# Side-chain substitutions in a minibinder against a Nudix hydrolase domain-containing protein

The target was a Nudix hydrolase domain-containing protein from Micromonosporaceae.

Target sequence: MSGRKRAAAIIVRDRRVLMVHERSRRQGLREWWTLPGGGIDPGETAEDAVRREVLEEVGLVVKEARYLQDLPYPSGMTSVFVCTVADGEPQLGPHLGGPEPVGLDWVPLPEVQPGIEGVLPVPPMIVALPLE

Starting binder: GLTVELEYEFLPDDDGDFKEMVIGVTINGRKREIIWPYKDKEEAEKLLKELKEKLAKAKSPEEAQRIFRDHLKEKLPELER

Folding the sequences together gives this model.
């Protein structure tokens, strides 16, 4: 397995999933939804990384992180956690490289699969979420 | 009646590090899209052909949506290969 491992968070509030609206900085500009997350730094566990990235990217403090599964991308593994967070409203944090974060939204659970009105693509781990 | 259309677009891969496509299904005029990583285009097109064949058998919008989601969910473990 090559590439840096990553961790990502599923955060649900009032039957909605917190999603980051990202925009490509490359030719052929595209936009999509993704989950808060990022690379696992040296000396971190995947859980450490998801706690750090959620705080940095969306300003929320993770209270509990439950491992859900790995998403085995060819470029590197992503560990996905279901997280509960402390009270507060999310705020888009500073950019740390990669695609440009342009916004946040709480996307209704039924509409995360396979997308919502407005036609932004959703990330692949969404198909693993229960929809009931 | 039921209409189901499947579309896809391979995204540019300027550095060769990320091979991703956008897969879209339109069910009775409502389009839904997902980003899907792939190893090579031949394997990606096989996944899409199988999905198209399954979608052709759908008898309701709800079944089409379930087929789309379940086919991709079944393929998640194959991303390692």
């Amino acid at each position: 397995m090559s590439g840096r491992k990553r961790a990502a968070a599923i955060i649900v509030r009032d039957r909605r999933v917190l999603m980051v609206h990202e925009r490509s900085r490359r030719q052929g500009l595209r936009e999509w939804w993704t989950l808060p997350g990022g690379g696992i730094d040296p000396g971190e566990t995947a859980e450490d990384a998801v706690r750090r990235e959620v705080l940095e990217e969306v300003g929320l403090v993770v209270k509990e992180a439950r491992y859900l599964q790995d998403l085995p991308y060819p470029s590197g593994m992503t560990s996905v956690f279901v997280c509960t967070v402390a009270d507060g409203e999310p705020q888009l944090g500073p950019h740390l490289g990669g695609p440009e974060p342009v916004g946040l939204d709480w996307v209704p659970l039924p509409e995360v699969q396979p997308g919502i009105e407005g036609v932004l693509p959703v990330p692949p781990m969404i198909v693993a979420l229960p929809l009931e | 009646g039921l209409t189901v259309e499947l579309e896809y677009e391979f995204l540019p891969d300027d550095d060769g590090d990320f091979k991703e496509m956008v897969i879209g299904v339109t069910i009775n005029g409502r389009k839904r899209e997902i980003i899907w990583p792939y190893k090579d285009k031949e394997e990606a097109e096989k996944l899409l052909k199988e999905l198209k064949e399954k979608l052709a058998k759908a008898k309701s919008p709800e079944e089409a949506q379930r087929i789309f989601r379940d086919h991709l969910k079944e393929k998640l473990p194959e991303l390692e290969r």

All structures and binding outcomes were predicted by computation, and none was measured.

## 1. Glu33→Arg

Binder Glu33, in the third strand, lay against target Pro121 and formed a backbone hydrogen bond with target Val122. With arginine there, the variant ranked far worse, and the starting binder remained the working design. No reliable binding arrangement emerged, so contacts could not explain the drop.

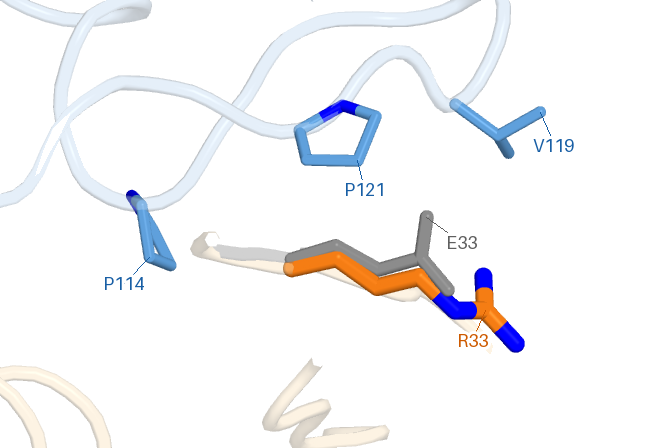
Glu33→Arg overlaid on the earlier pose near target Pro114, Val119 and Pro121, with the old side chain gray, the new one orange and target residues blue. In every panel, a dashed line is a polar contact in that particular model; the discussion ignores those that don't recur across predictions.

## 2. Glu33→Arg and Glu80→Ala

The same arginine was paired with alanine in place of binder Glu80, a second-helix residue that grazed target Met77. This variant ranked far better and became the working design.

Arg33 kept the glutamate's contacts and also packed against target Val119, hydrogen-bonding to its backbone. Binder Glu9 lost its salt bridge to target Arg30. Since arginine alone had ranked poorly, Ala80 made the difference in this background, perhaps by removing a charge near the nonpolar target residues Pro72 and Met77, which the alanine lightly touched.

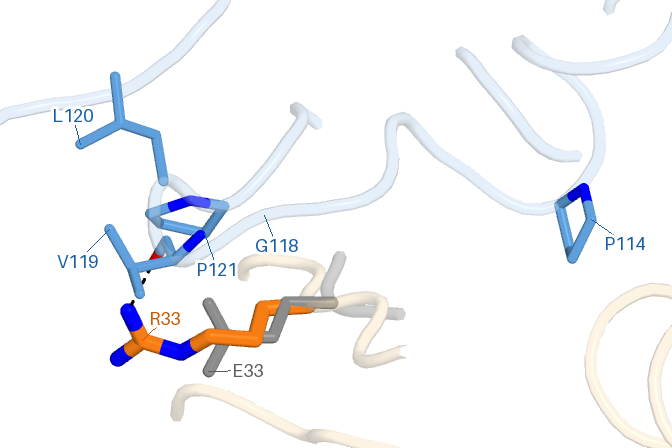
Glu33→Arg beside target Pro114 and Gly118 through Pro121.

## 3. Glu20→Gly and Ile34→Val

Binder Glu20, in the second strand, formed a salt bridge with target Arg30, while Ile34, in the third, rested on target Val122, Pro123 and Pro124. The calculation strongly disfavored the pair, which was dropped. The complex could not be modelled with confidence. Glycine cannot form a salt bridge and tends to destabilize strands, but this variant alone could not separate the two substitutions.

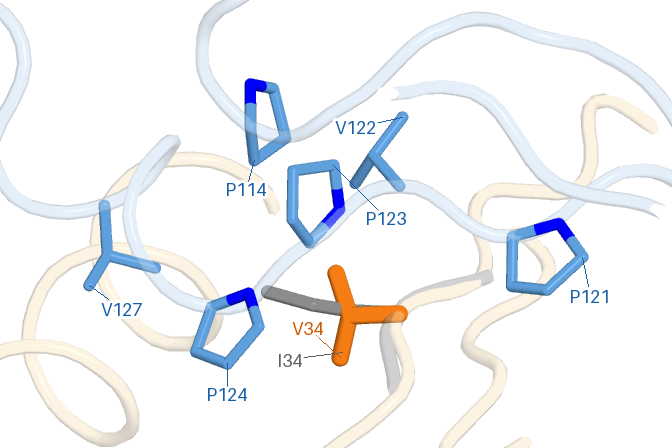
Ile34→Val overlaid on the earlier pose, near target Pro121 through Pro124 and Val127.

## 4. Lys73→Phe and Leu76→Pro

In the binder's second helix, Lys73 contacted target Val127 and Ala128, and Leu76 contacted target Leu71, Pro124 and Val127. Replacing both was predicted to be very damaging, and the working design stood. No dependable pose was found. Proline may have disrupted the helix, although the bulky phenylalanine could also have contributed.

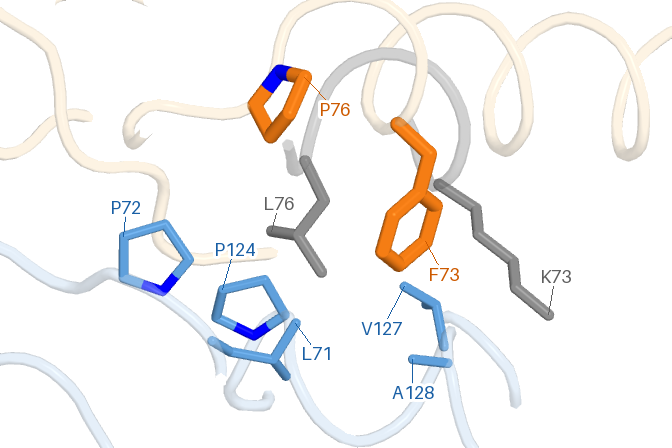
Lys73→Phe and Leu76→Pro with target Leu71, Pro72, Pro124, Val127 and Ala128.

## 5. Leu11→Lys and Arg69→Asp

Leu11, in a binder loop, leaned on target Arg30, and Arg69, in the second helix, lay against target Val127 and Leu131. The variant ranked much lower and was set aside. Its placement on the target was uncertain. Lysine might have been repelled by target Arg30, and the short, charged aspartate might have suited the nonpolar patch poorly.

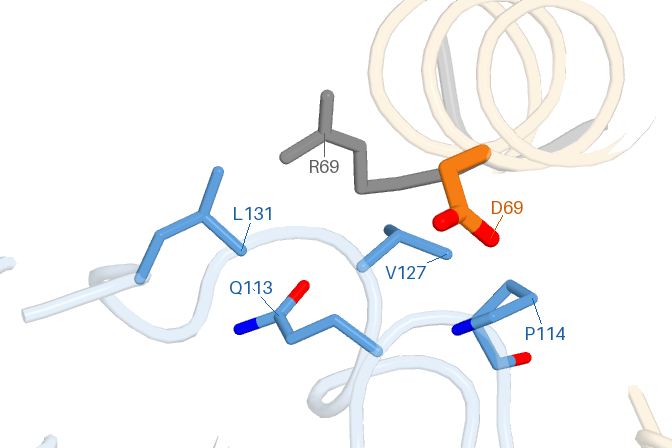
Arg69→Asp overlaid on the earlier pose, near target Gln113, Pro114, Val127 and Leu131.

## 6. Gln65→Leu

Gln65, in the binder's second helix, had no consistent contact with the target. The leucine variant was expected to be a much weaker binder and was not kept. It gave no trustworthy pose, and the contacts offered no explanation.

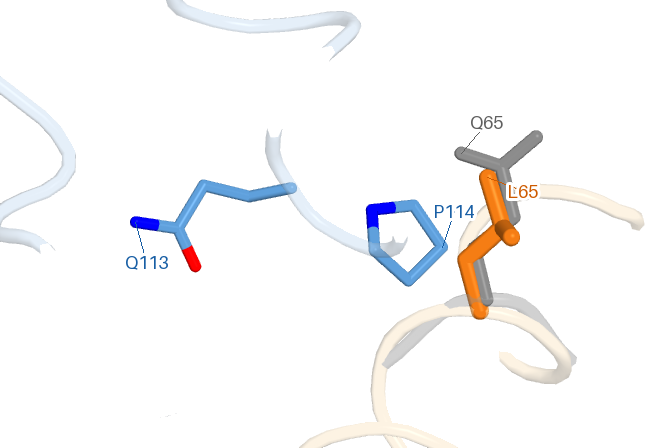
Gln65→Leu overlaid on the earlier pose, near target Gln113 and Pro114.

## 7. Ala80→Leu

Binder Ala80 made only glancing contact with target Pro72 and Met77. Leucine ranked worse, so alanine stayed. The larger side chain packed against target Leu71 and Pro72, but binder Leu72 lost its packing with target Val127. Added bulk may have nudged the helix, gaining contact in one place at a cost in another.

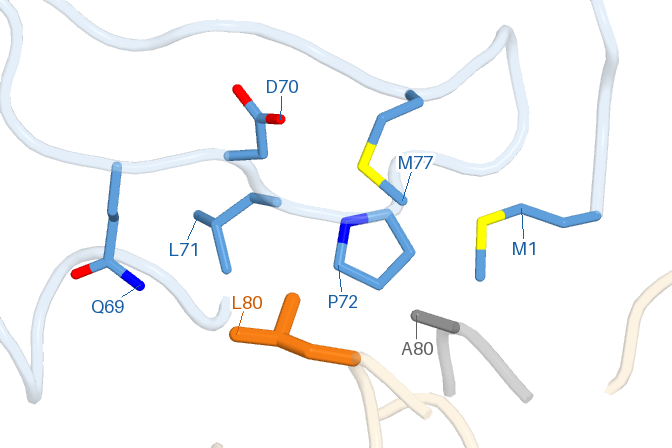
Ala80→Leu with target Gln69 through Pro72 and Met77.

## 8. Glu20→Val and Gln65→Tyr

Binder Glu20 was paired with target Arg30, whereas binder Gln65 had no regular partner on the target. This combination ranked far below the working design and was discarded. No binding mode was firmly predicted. Both positions had been changed in earlier low-ranking variants, so the missing carboxylate, the replaced glutamine or both could have been responsible.

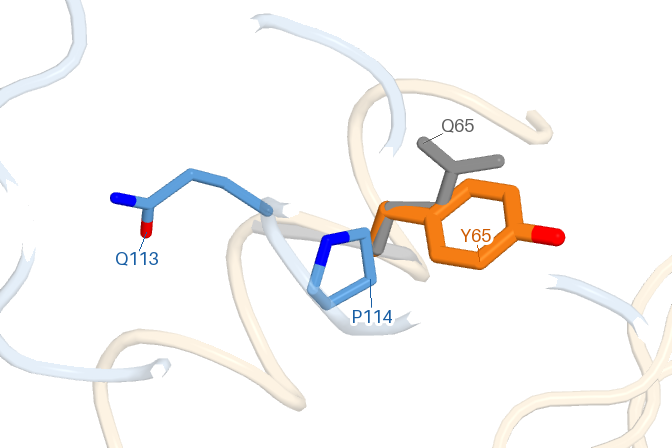
Gln65→Tyr overlaid on the earlier pose, near target Gln113 and Pro114.

## 9. Pro37→Ile and Lys73→Ile

Pro37, in the binder's third strand, brushed target Pro124, and binder Lys73 lay across target Val127 and Ala128. The two isoleucines were heavily disfavored by the calculation, and neither was retained. The binder could not be placed reliably. Losing proline may have loosened the strand, or a β-branched residue may have fitted the helix poorly.

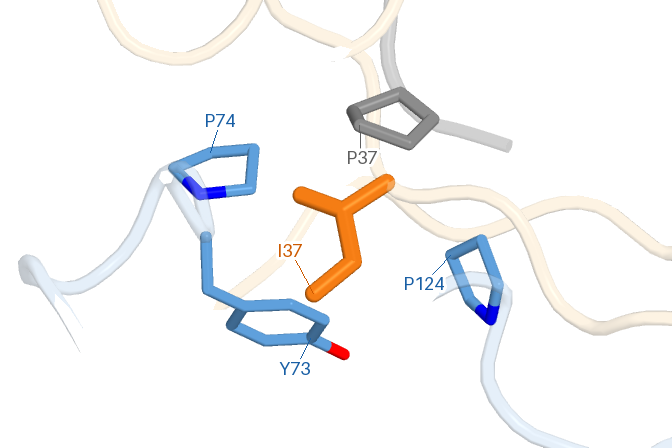
Pro37→Ile with target Tyr73, Pro74 and Pro124.

## 10. Ile34→Val

Binder Ile34, which sat on target Val122, Pro123 and Pro124, was now shortened with no accompanying change. The substitution was predicted to be advantageous and entered the working design.

Val34 contacted target Val122 and Val127. Binder Leu79 gained packing with target Pro124, while binder Arg69 lost contact with target Leu131. Valine keeps the branching that suits a strand, and its smaller size may have let the surfaces settle together. The result also pointed to Gly20 as the likely problem in variant 3.

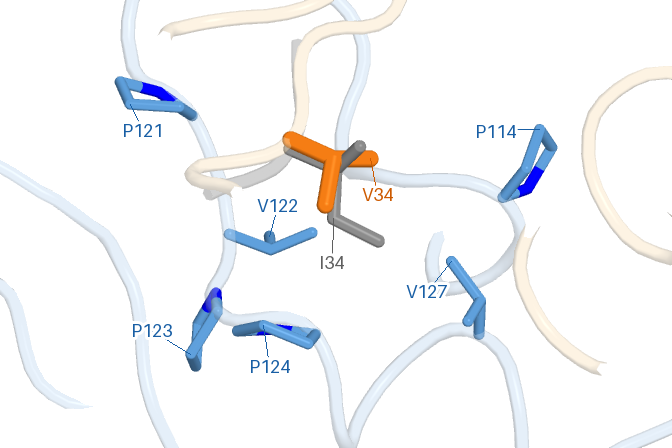
Ile34→Val with target Pro114, Pro121 through Pro124 and Val127.

## 11. Pro77→Leu

Pro77, in the binder's second helix, only skimmed target Pro72. With leucine the variant ranked higher, and it became the working design.

Leu77 made just faint contact with target Gln69 and Leu71, but the pose shifted. In a binder loop, Asp17 gained a backbone hydrogen bond with target Pro74 and packing with Gly76, and Phe18 reached target Pro72. Binder Phe18 and Glu20 lost their contacts with target Tyr73, and the binder's own Arg30 left target Glu117. The benefit was probably indirect, with removal of a helical proline letting the binder sit differently.

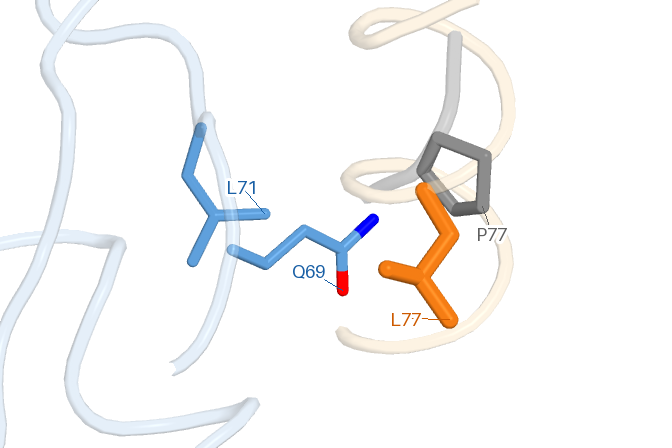
Pro77→Leu near target Gln69 and Leu71, with the old binder overlaid on the new pose.

## 12. Glu20→His

Binder Glu20 now touched target Pro74 as well as forming its salt bridge with target Arg30. Histidine was predicted to be severely damaging, and glutamate was retained.

His20 packed against target Pro74 and hydrogen-bonded to its backbone, but the salt bridge was gone. Binder Asp17 and Phe18 lost their backbone hydrogen bonds to that proline, and Phe18 its packing there. Together with the glycine and valine variants, this suggested that the negative charge mattered, perhaps partly by holding the neighboring loop in position.

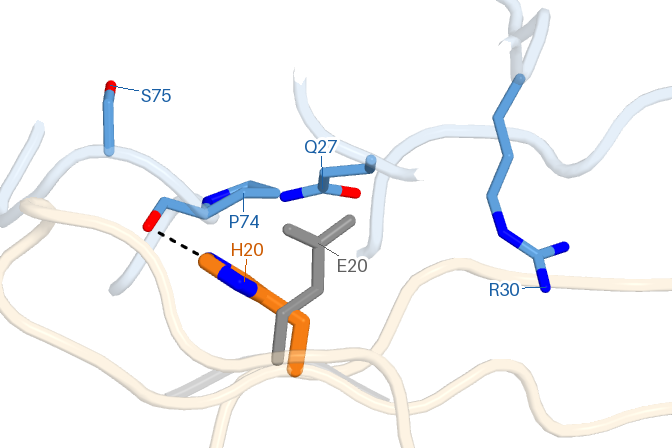
Glu20→His with target Gln27, Arg30, Pro74 and Ser75.

## 13. Arg32→Tyr and Ala80→Leu

Arg32, in the binder's third strand, hydrogen-bonded to the backbone of target Pro110 and lay against Pro110 and Val112. Binder Ala80 lightly touched target Asp70, Leu71, Pro72 and Met77. The variant ranked far worse, leaving the working design unchanged.

Tyr32 packed instead against target Gln113 and Pro114, and Leu80 against target Leu71 and Pro72. Binder Phe18 lost its hold on target Pro74 and Gly76. Leu80 had already been disfavored alone in an earlier background, and the missing arginine hydrogen bond may have added to the cost.

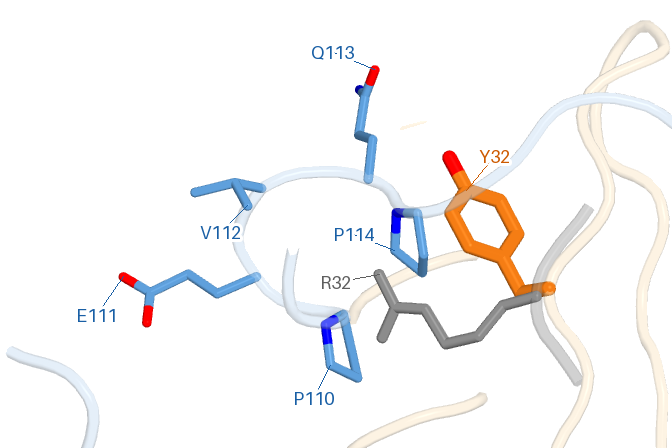
Arg32→Tyr with target Pro110 through Pro114.

## 14. Arg33→Glu and Leu72→Ser

Binder Arg33 engaged target Val119, Pro121 and Val122, while Leu72, in the second helix, was in marginal contact with target Val127. The calculation strongly disfavored these substitutions, and both were dropped.

Glu33 kept the contacts with target Pro121 and Val122 but not Val119, and Ser72 met target Ala128. Binder Val34 and Phe68 gained packing with target Val127, as did Arg69 with Ala128. However, binder Val34 and Ile35 stopped packing against target Val122, and the Glu20 salt bridge disappeared. Either the lost hold on Val119 or a small polar residue in the helix could have driven this rearrangement.

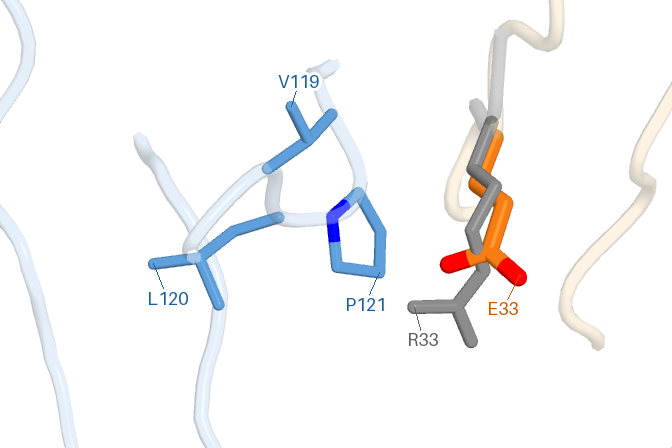
Arg33→Glu with target Val119, Leu120 and Pro121.

## 15. Arg30→Thr and Arg32→Glu

In the binder's third strand, Arg30 grazed target Glu111 and Pro114, and Arg32 held target Pro110 and Val112. The resulting variant was expected to be a weaker binder and was not carried forward.

Thr30 contacted target Gly115, Glu32 scarcely reached target Pro110, and binder Leu76 lost its packing with target Val127. Glutamate cannot donate a hydrogen bond to a backbone carbonyl as arginine can, a plausible cause, though the threonine's share was unknown.

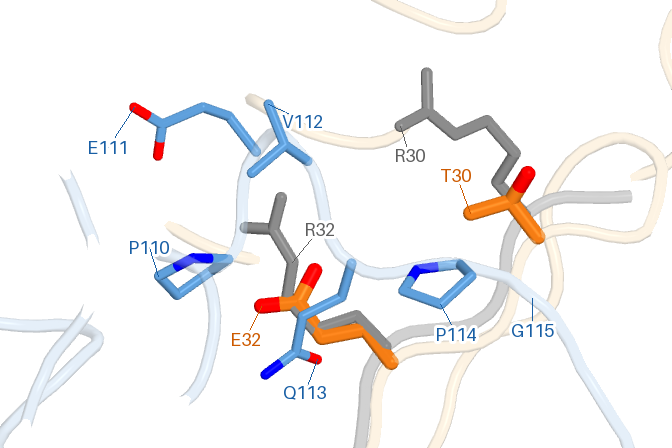
Arg30→Thr and Arg32→Glu with target Pro110 through Gly115.

## 16. Arg69→Met

Binder Arg69 rested on target Val127 and hydrogen-bonded to the backbone of target Leu129. Methionine was predicted to be tolerated, ranking about the same, and the working design kept arginine.

Met69 packed against target Pro110 and Val127, and binder Asp13 gained a backbone hydrogen bond to target Gln27. These gains may have offset the lost bond. Given the low rank of the aspartate-containing variant, a long side chain able to pack seemed more important here than positive charge.

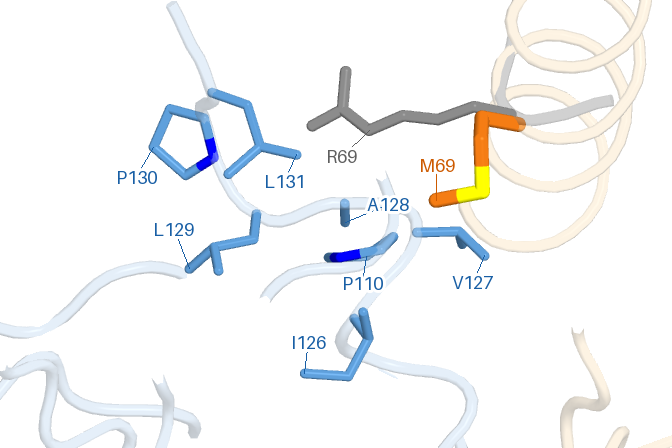
Arg69→Met with target Pro110 and Ile126 through Leu131.

## The final design and what the target favored

The best design was variant 11, which carried Glu33→Arg, Ile34→Val, Pro77→Leu and Glu80→Ala. It ranked far better than the start, and its interface was predicted with confidence.

Final binder: GLTVELEYEFLPDDDGDFKEMVIGVTINGRKRRVIWPYKDKEEAEKLLKELKEKLAKAKSPEEAQRIFRDHLKEKLLELAR

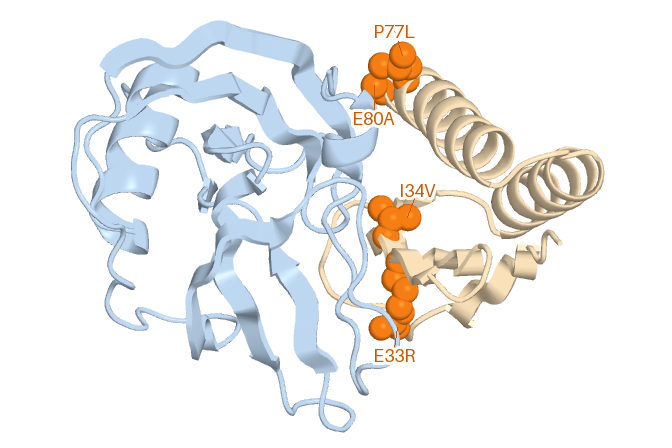
The final complex, with the target pale blue, the binder pale orange and side chains that differ from the start as orange spheres.

The predictions favored a third strand laid along target Pro121 to Pro124, with binder residues 33 and 35 hydrogen-bonded to the backbone of target Val122. Binder Val22, Val34, Ile35, Trp36 and Pro37 supplied nonpolar packing, and valine outranked isoleucine at 34. Arginines at binder positions 32 and 33 reached the target backbone at Pro110 and Val119, although Arg33 was favored only once Glu80 had become alanine.

In the binder's second helix, the favored pattern was long side chains at 69, 73 and 76 covering target Val127, with either arginine or methionine at 69. Leucine was preferred to proline at 77, and a small, neutral alanine did best at 80. Elsewhere, the predictions favored an acidic binder residue 20 facing target Arg30, with binder Asp17 and Phe18 held against target Pro74.

The changes to avoid, by these calculations, were removing the charge at binder position 20, adding bulk at 80 and replacing Gln65 with leucine. Replacing binder Leu11, Arg32, Pro37, Leu72, Lys73 or Leu76 also looked risky, but that evidence came only from paired substitutions.